Scientist: The target is a transposase IS110-like N-terminal domain-containing protein from Mycobacteriales.

Its sequence is: MAWTLGIDVAVRAEHQATLARDGATVWRGRKFWTRPADLERLWADLDLPDPAELTVVVEPTRNAWIVLAEWFRRHGARVAMVPQIR

The starting minibinder is: SEYEERLLAEAKAAAQEFKDDYATYKATGNEDELIYAANAGWVAVDLLVDLGPDFREHIENMISLLKEFLPDALEDLKGFVRQQIERLENVLAQ

Computed backbone of the complex, before any changes:
Amino acid sequence: MAWTLGIDVAVRAEHQATLARDGATVWRGRKFWTRPADLERLWADLDLPDPAELTVVVEPTRNAWIVLAEWFRRHGARVAMVPQIR
Amino acid sequence: SEYEERLLAEAKAAAQEFKDDYATYKATGNEDELIYAANAGWVAVDLLVDLGPDFREHIENMISLLKEFLPDALEDLKGFVRQQIERLENVLAQ
């Protein structure tokens, strides 16, 4: 079972996340800040049996994604960057 | 201008959050605080870069704060923190 958390990383607004399981959207539109309460609640709401099955996918928006990537990696997830398509 | 005053107020708030997060790390040893401090520091830097060299004293103060923080920064984030220092130094060099 493969979980993907796609994060639309913002600079001066809340980030927005979409959760998928085996490529199918489970939910979308989850807003959060890079703050302890927001990140801890998001992590708890994911409720994954094995964090290593989660891949967090970020679009690199300037430097905003780097701190989020470190947070998720330290909690056991894999992190991948998706190049901006334009 | 009003726009610059708003950005400066936001930069000061982010710098204060940086200091608070780093102080919490020093008091508790909780390394997640170093992640939160790096984020707040980056927010402050991003705003100061937008404000530009007319805000020299604020930029110099933030450089000093980040240099003090750098030895304690998480190893995987030291490069990120150095980049933020360089961004501010580049503004001052213009």

Colleague: All structures and binding effects here are model predictions, so experiments might show something different.

Scientist: Binder Ile35, in helix 2, rests against target Glu70, Trp71 and Arg74. Does the I35M mutant improve binding?

Colleague: No, predicted binding is neither better nor worse, so the start remains our baseline. The binder adopts a different pose, with Met35 against target Trp33 and Arg35, so this doesn't show that methionine fits the original site.

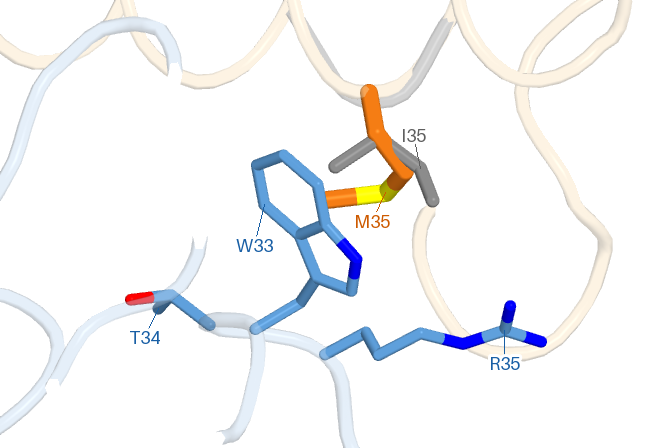
I35M near target Trp33, Thr34 and Arg35, with the old binder laid onto the new pose, the old side chain gray, the new one orange and target residues blue. Each close-up shows one of several predicted models, with close polar atoms joined by dashes; the text goes by what most predictions agree on, which may be fewer bonds.

Scientist: Consider Y36F. Tyr36 in binder helix 2 touches target Pro36, Leu39 and Trp71, hydrogen-bonding to the last. Does the mutation raise, lower or preserve binding?

Colleague: It preserves predicted binding, and Tyr36 stays. Phenylalanine loses the hydrogen bond but keeps those neighbors and adds target Arg35, suggesting that the ring matters more than the hydroxyl.

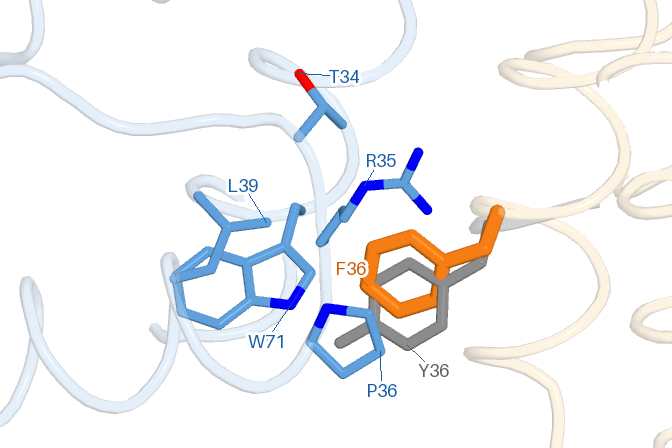
Y36F with target Arg35, Pro36, Leu39 and Trp71.

Scientist: Leu74, in a binder loop, leans on target Arg74. Does L74Y make the association less stable?

Colleague: Yes, it is predicted to be less stable, so leucine stays. No reliable pose emerges to explain why, though the larger ring may be hard to accommodate.

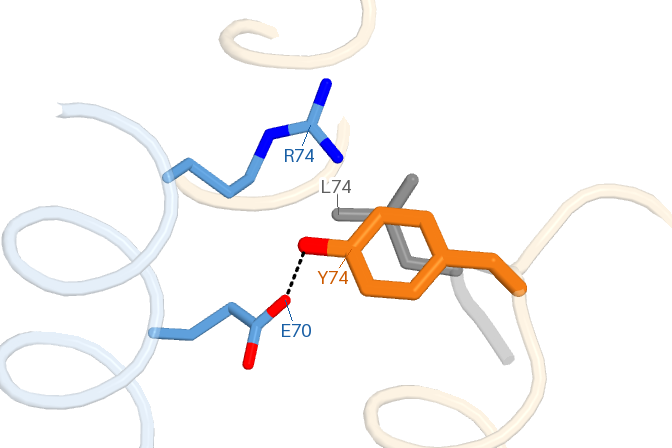
L74Y with target Glu70 and Arg74.

Scientist: Trp42 in binder helix 2 sits against target Val11, Asn63 and Ala64. Can you tell me whether W42Y damages the interface?

Colleague: No, it is predicted to benefit binding greatly, and this mutant becomes the baseline. Tyr42 meets the same residues, while binder Asp46 gains contact with target Val11. The smaller ring may let the helix settle more snugly.

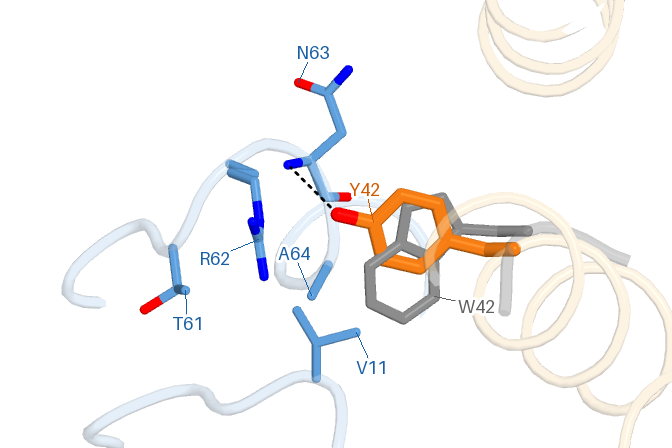
W42Y with target Val11, Asn63 and Ala64.

Scientist: Binder Leu74 now touches target Glu70 and Arg74, and Asp76 in binder helix 4 lies near that negatively charged Glu70. Is L74P with D76G an improvement?

Colleague: No, a predicted regression, and neither is kept. Pro74 only grazes those target residues, and Gly76 hardly reaches Glu70. Lost packing or an altered backbone may outweigh any relief of charge repulsion, but the mutations' effects can't be separated.

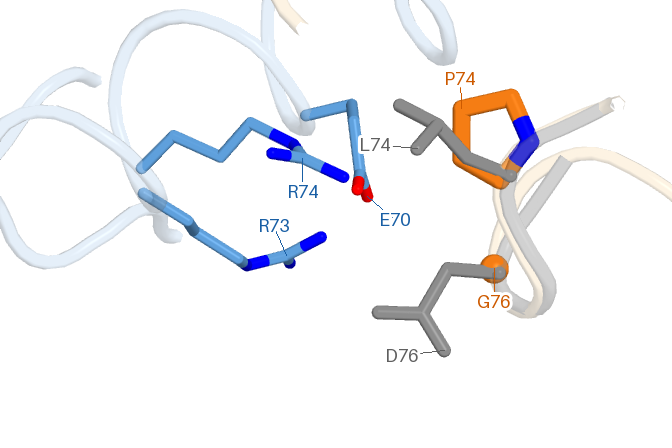
L74P and D76G with target Glu70, Arg73 and Arg74.

Scientist: Take F80W, in binder helix 4, where Phe80 covers target Asn63, Ile66 and Val67. Does binding rise, fall or hold?

Colleague: Computed binding falls, so Phe80 stays. Tryptophan touches the same residues, leaving the loss unexplained by contacts alone.

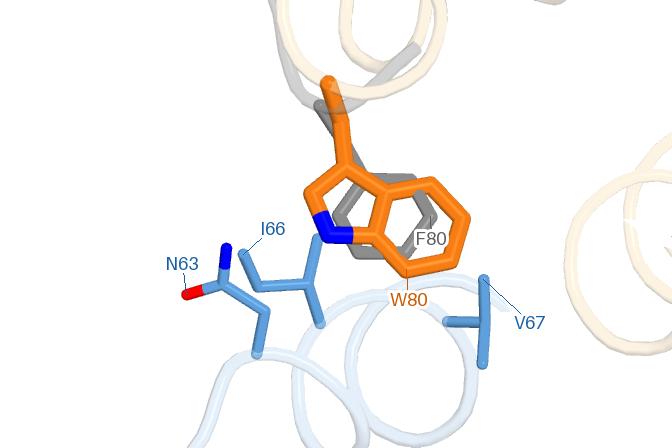
F80W with target Asn63, Ile66 and Val67.

Scientist: Asp32 in binder helix 2 only brushes target Trp71, Arg74 and His75. Does D32Y destabilize the association?

Colleague: No, the modelled association becomes more stable, and D32Y joins the baseline. Tyr32 lies against those residues and hydrogen-bonds to target His75. A broad ring probably suits their flat side chains better than a short carboxylate does.

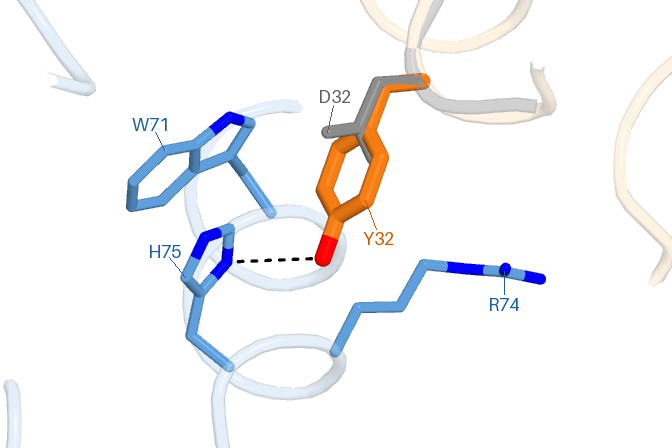
D32Y with target Trp71, Arg74 and His75.

Scientist: Binder Tyr42 contacts target Val11, Asn63 and Ala64. Would Y42V damage the interface?

Colleague: Yes, binding is expected to suffer badly, so Tyr42 stays. There is no dependable pose, but valine may be too short to span this patch, and its branched side chain is less suited to a helix.

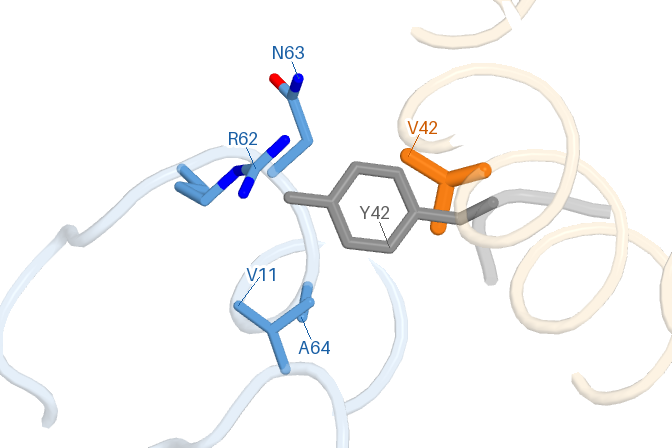
Y42V with target Val11, Arg62, Asn63 and Ala64.

Scientist: Leu77 in binder helix 4 nestles against target Ile66 and Glu70. Does L77F represent an improvement?

Colleague: No, a large predicted regression, and it is dropped. The mutant's placement is uncertain; perhaps a rigid ring cannot fit where leucine does.

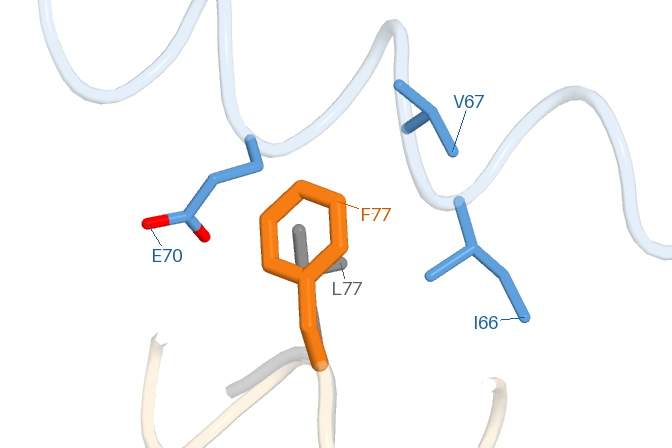
L77F laid onto the earlier design's pose, with target Ile66, Val67 and Glu70.

Scientist: Consider D50Q. Asp50 in binder helix 2 forms a salt bridge with target Arg12. Does this raise, lower or preserve binding?

Colleague: It sharply lowers predicted binding, so Asp50 stays. Gln50 offers target Arg12 a hydrogen bond instead, and binder Asp46 loses both its salt bridge and its backbone hydrogen bond to that arginine. The charge on Asp50 probably holds Arg12 in place for this wider network.

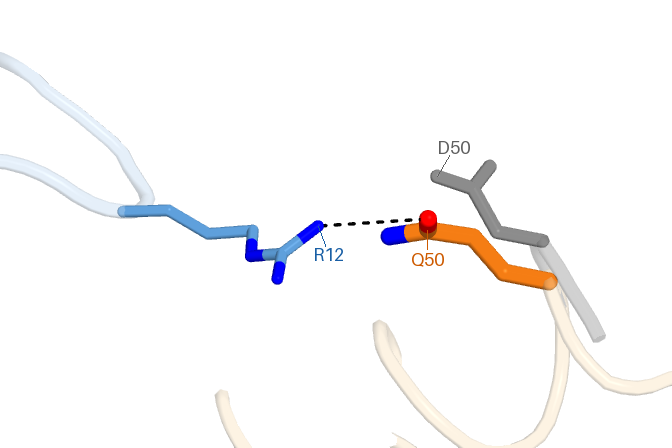
D50Q with target Arg12.

Scientist: Back at binder Leu77, beside target Ile66 and Glu70, does L77H make the complex less stable?

Colleague: Yes, far less stable in the prediction, and leucine stays. Again no trustworthy pose emerges. With both a polar ring and a nonpolar one disfavored, leucine's shape may matter as well as its hydrophobicity.

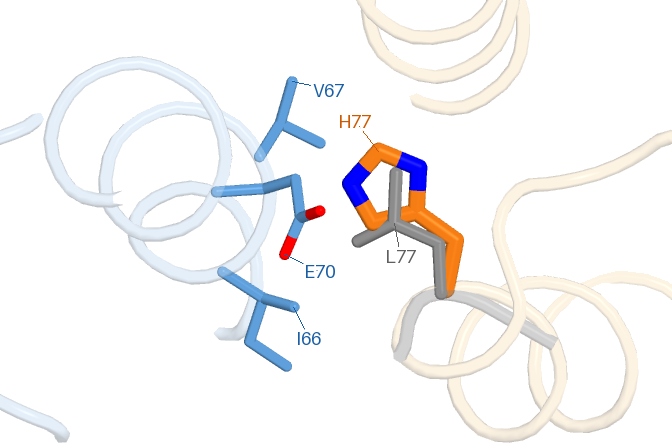
L77H laid onto the earlier design's pose, with target Ile66, Val67 and Glu70.

Scientist: Asp21 in binder helix 1 makes a salt bridge with target Arg35. Could you tell me whether D21N harms the interface?

Colleague: No, binding is expected to hold, and the baseline is unchanged. Asn21 has no lasting target contact, so this bridge seems dispensable, perhaps because binder Glu17 also pairs with target Arg35.

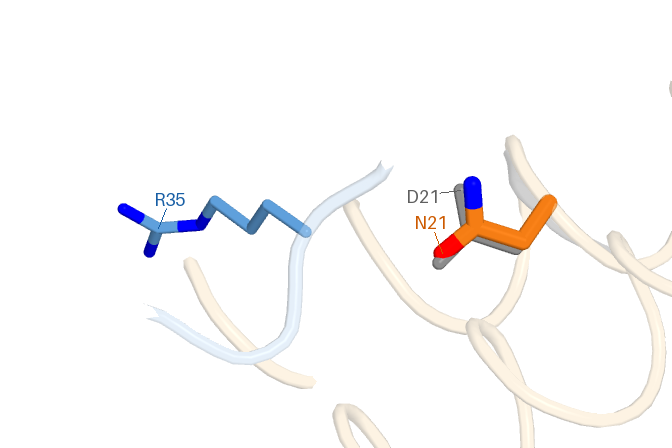
D21N with target Arg35.

Scientist: Binder Ile35 now sits among target Val67, Glu70 and Trp71. Is the I35Y mutant an improvement?

Colleague: No, a large computed regression, so it isn't kept. Tyr35 trades target Trp71 for Arg74. Binder Glu31 and Tyr36 gain packing, but binder Leu74 loses target Glu70 and Arg74, and binder Leu77 loses target Ile66. The ring may wedge those leucines away.

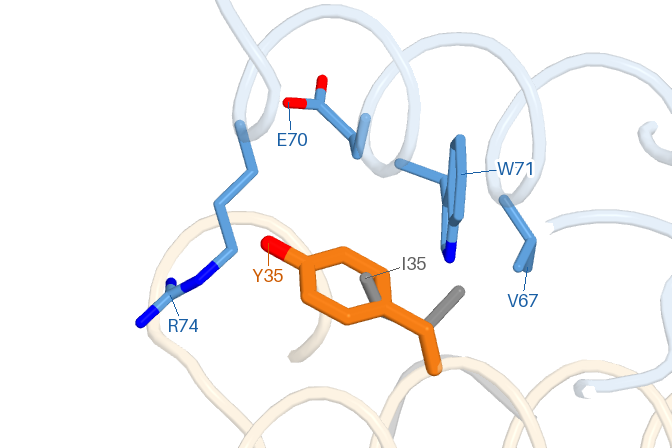
I35Y with target Val67, Glu70, Trp71 and Arg74.

Scientist: Consider I35F, replacing the same isoleucine against target Val67, Glu70 and Trp71. Does binding rise, fall or hold?

Colleague: Predicted binding falls steeply, and Ile35 stays. Phe35 keeps those neighbors and adds target Arg74. Despite some gains elsewhere, binder Leu74 again loses target Glu70, and binder Leu77 loses target Ile66. That points to ring bulk, rather than tyrosine's hydroxyl, as the problem.

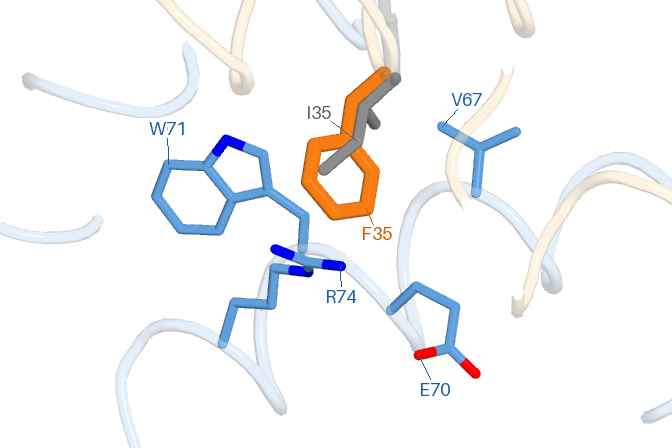
I35F with target Val67, Glu70, Trp71 and Arg74.

Scientist: Does I35N, at that same contact with target Val67, Glu70 and Trp71, make the association less stable?

Colleague: Yes, it is predicted to be much less stable, so the baseline stands. The pose is unresolved, but a polar amide probably substitutes poorly for hydrocarbon against valine and tryptophan.

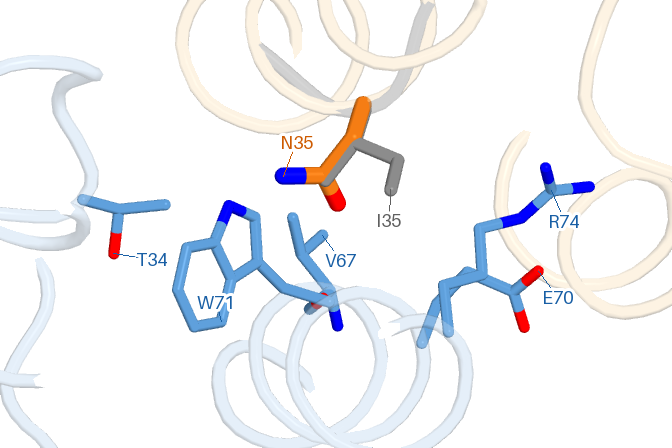
I35N laid onto the earlier design's pose, with target Val67, Glu70, Trp71 and Arg74.

Scientist: Leu47 in binder helix 2 lies along target Arg12. Would L47Y damage the interface?

Colleague: No, it is expected to benefit binding, and L47Y enters the baseline. Tyr47 has the same partner, so the contacts don't explain the gain. One possibility is a cation–π attraction between the ring and the arginine's positive charge.

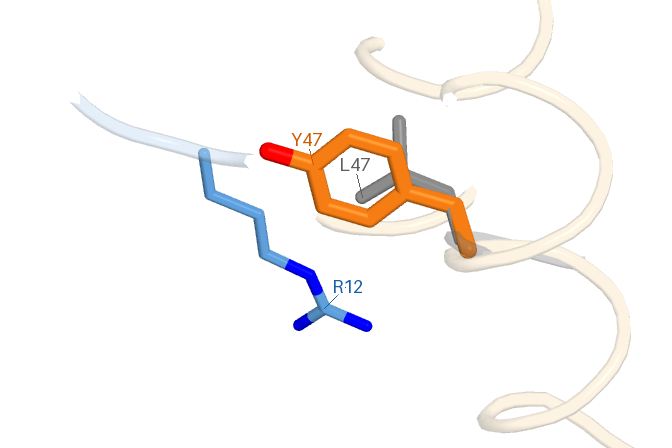
L47Y with target Arg12.

Scientist: Glu33 in binder helix 2 has no consistent target contact, and binder Asp76 still sits near the like charge of target Glu70. Does E33Y with D76A improve binding?

Colleague: Yes, a predicted improvement, and both carry forward. Tyr33 meets target Pro36, Ala76 only skims target Glu70, and binder Tyr36 gains contact with target Arg35. Added packing and reduced repulsion could each help, and alanine suits a helix better than the earlier glycine, but neither mutation can take the credit alone.

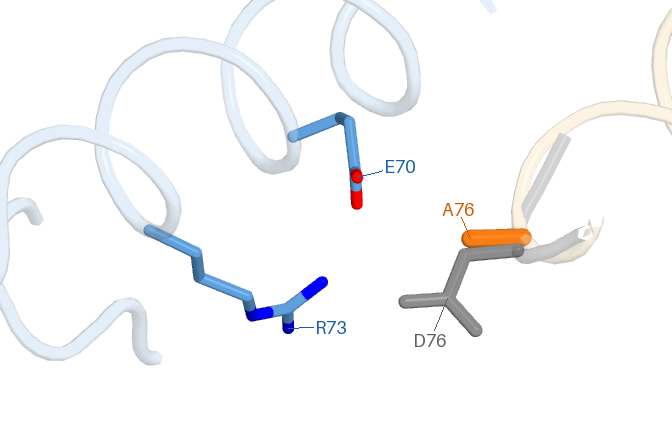
D76A with target Glu70 and Arg73.

Scientist: Take A13E in binder helix 1 with D54E in a binder loop. Neither original residue steadily touches the target. Does the pair raise, lower or preserve binding?

Colleague: It preserves computed binding, and neither is adopted. The glutamates don't engage the target either, which probably explains why so little changes.

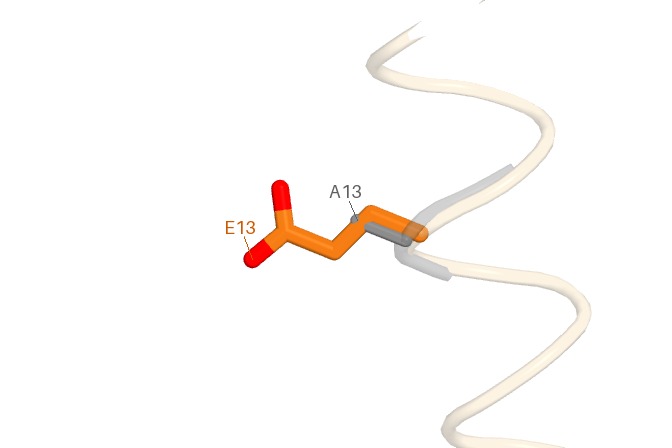
A13E, with no target residue close enough to be drawn.

Scientist: Binder Tyr32 rests on target Trp71, Arg74 and His75, hydrogen-bonding to His75 and the Arg74 backbone. Does Y32F destabilize the association?

Colleague: No, modelled stability is about the same, and Tyr32 stays. Phe32 keeps the packing without the hydrogen bonds, suggesting that the ring supplies most of the benefit of D32Y.

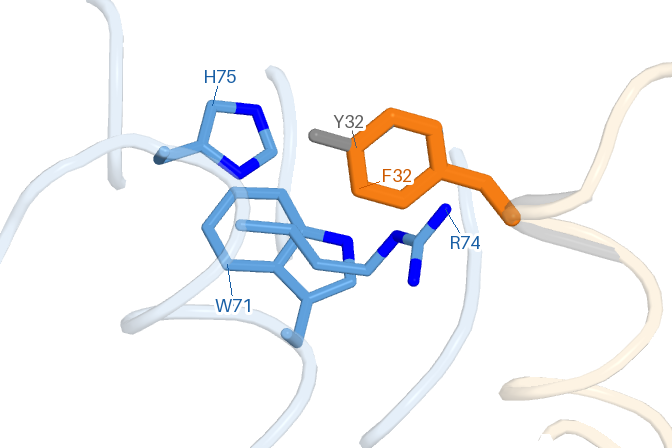
Y32F with target Trp71, Arg74 and His75.

Scientist: Which design comes out best overall?

Colleague: The one carrying D32Y, E33Y, W42Y, L47Y and D76A. It is predicted to bind far better than the start, with a confidently modelled interface.

Its sequence is: SEYEERLLAEAKAAAQEFKDDYATYKATGNEYYLIYAANAGYVAVDYLVDLGPDFREHIENMISLLKEFLPDALEALKGFVRQQIERLENVLAQ

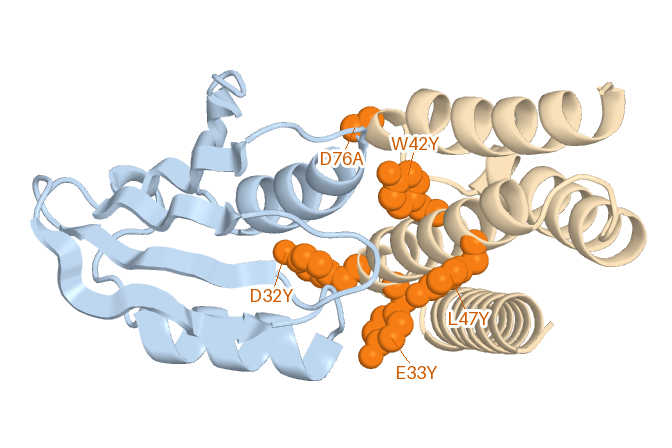
The whole final complex, with the target pale blue, the binder pale orange and side chains that differ from the start as orange spheres.

Scientist: So what does this target want from a binder?

Colleague: The predictions favor aromatic side chains at particular places along binder helix 2. Position 32 takes tyrosine or phenylalanine against target Trp71, Arg74 and His75, as does position 36 against target Pro36 and Trp71. Position 42 prefers tyrosine to tryptophan or valine against target Val11, Asn63 and Ala64. Around target Arg12, they favor binder Tyr47 and a negative charge at position 50, which appears to support binder Asp46. Binder Tyr33 and Ala76 are favored as a pair, reaching target Pro36 and removing an acid near target Glu70.

Elsewhere, they favor modestly sized hydrophobic residues. Binder Ile35, Leu74, Leu77 and Phe80 cover the helical target surface from Asn63 to Arg74. Avoid rings at binder positions 35, 74 and 77, a larger ring at 80, asparagine at 35, and proline at 74 combined with glycine at 76. Judge polar contacts individually, too: predicted binding survives losing the salt bridge from binder Asp21 or the hydroxyl of binder Tyr32 or Tyr36, but drops sharply when glutamine replaces binder Asp50.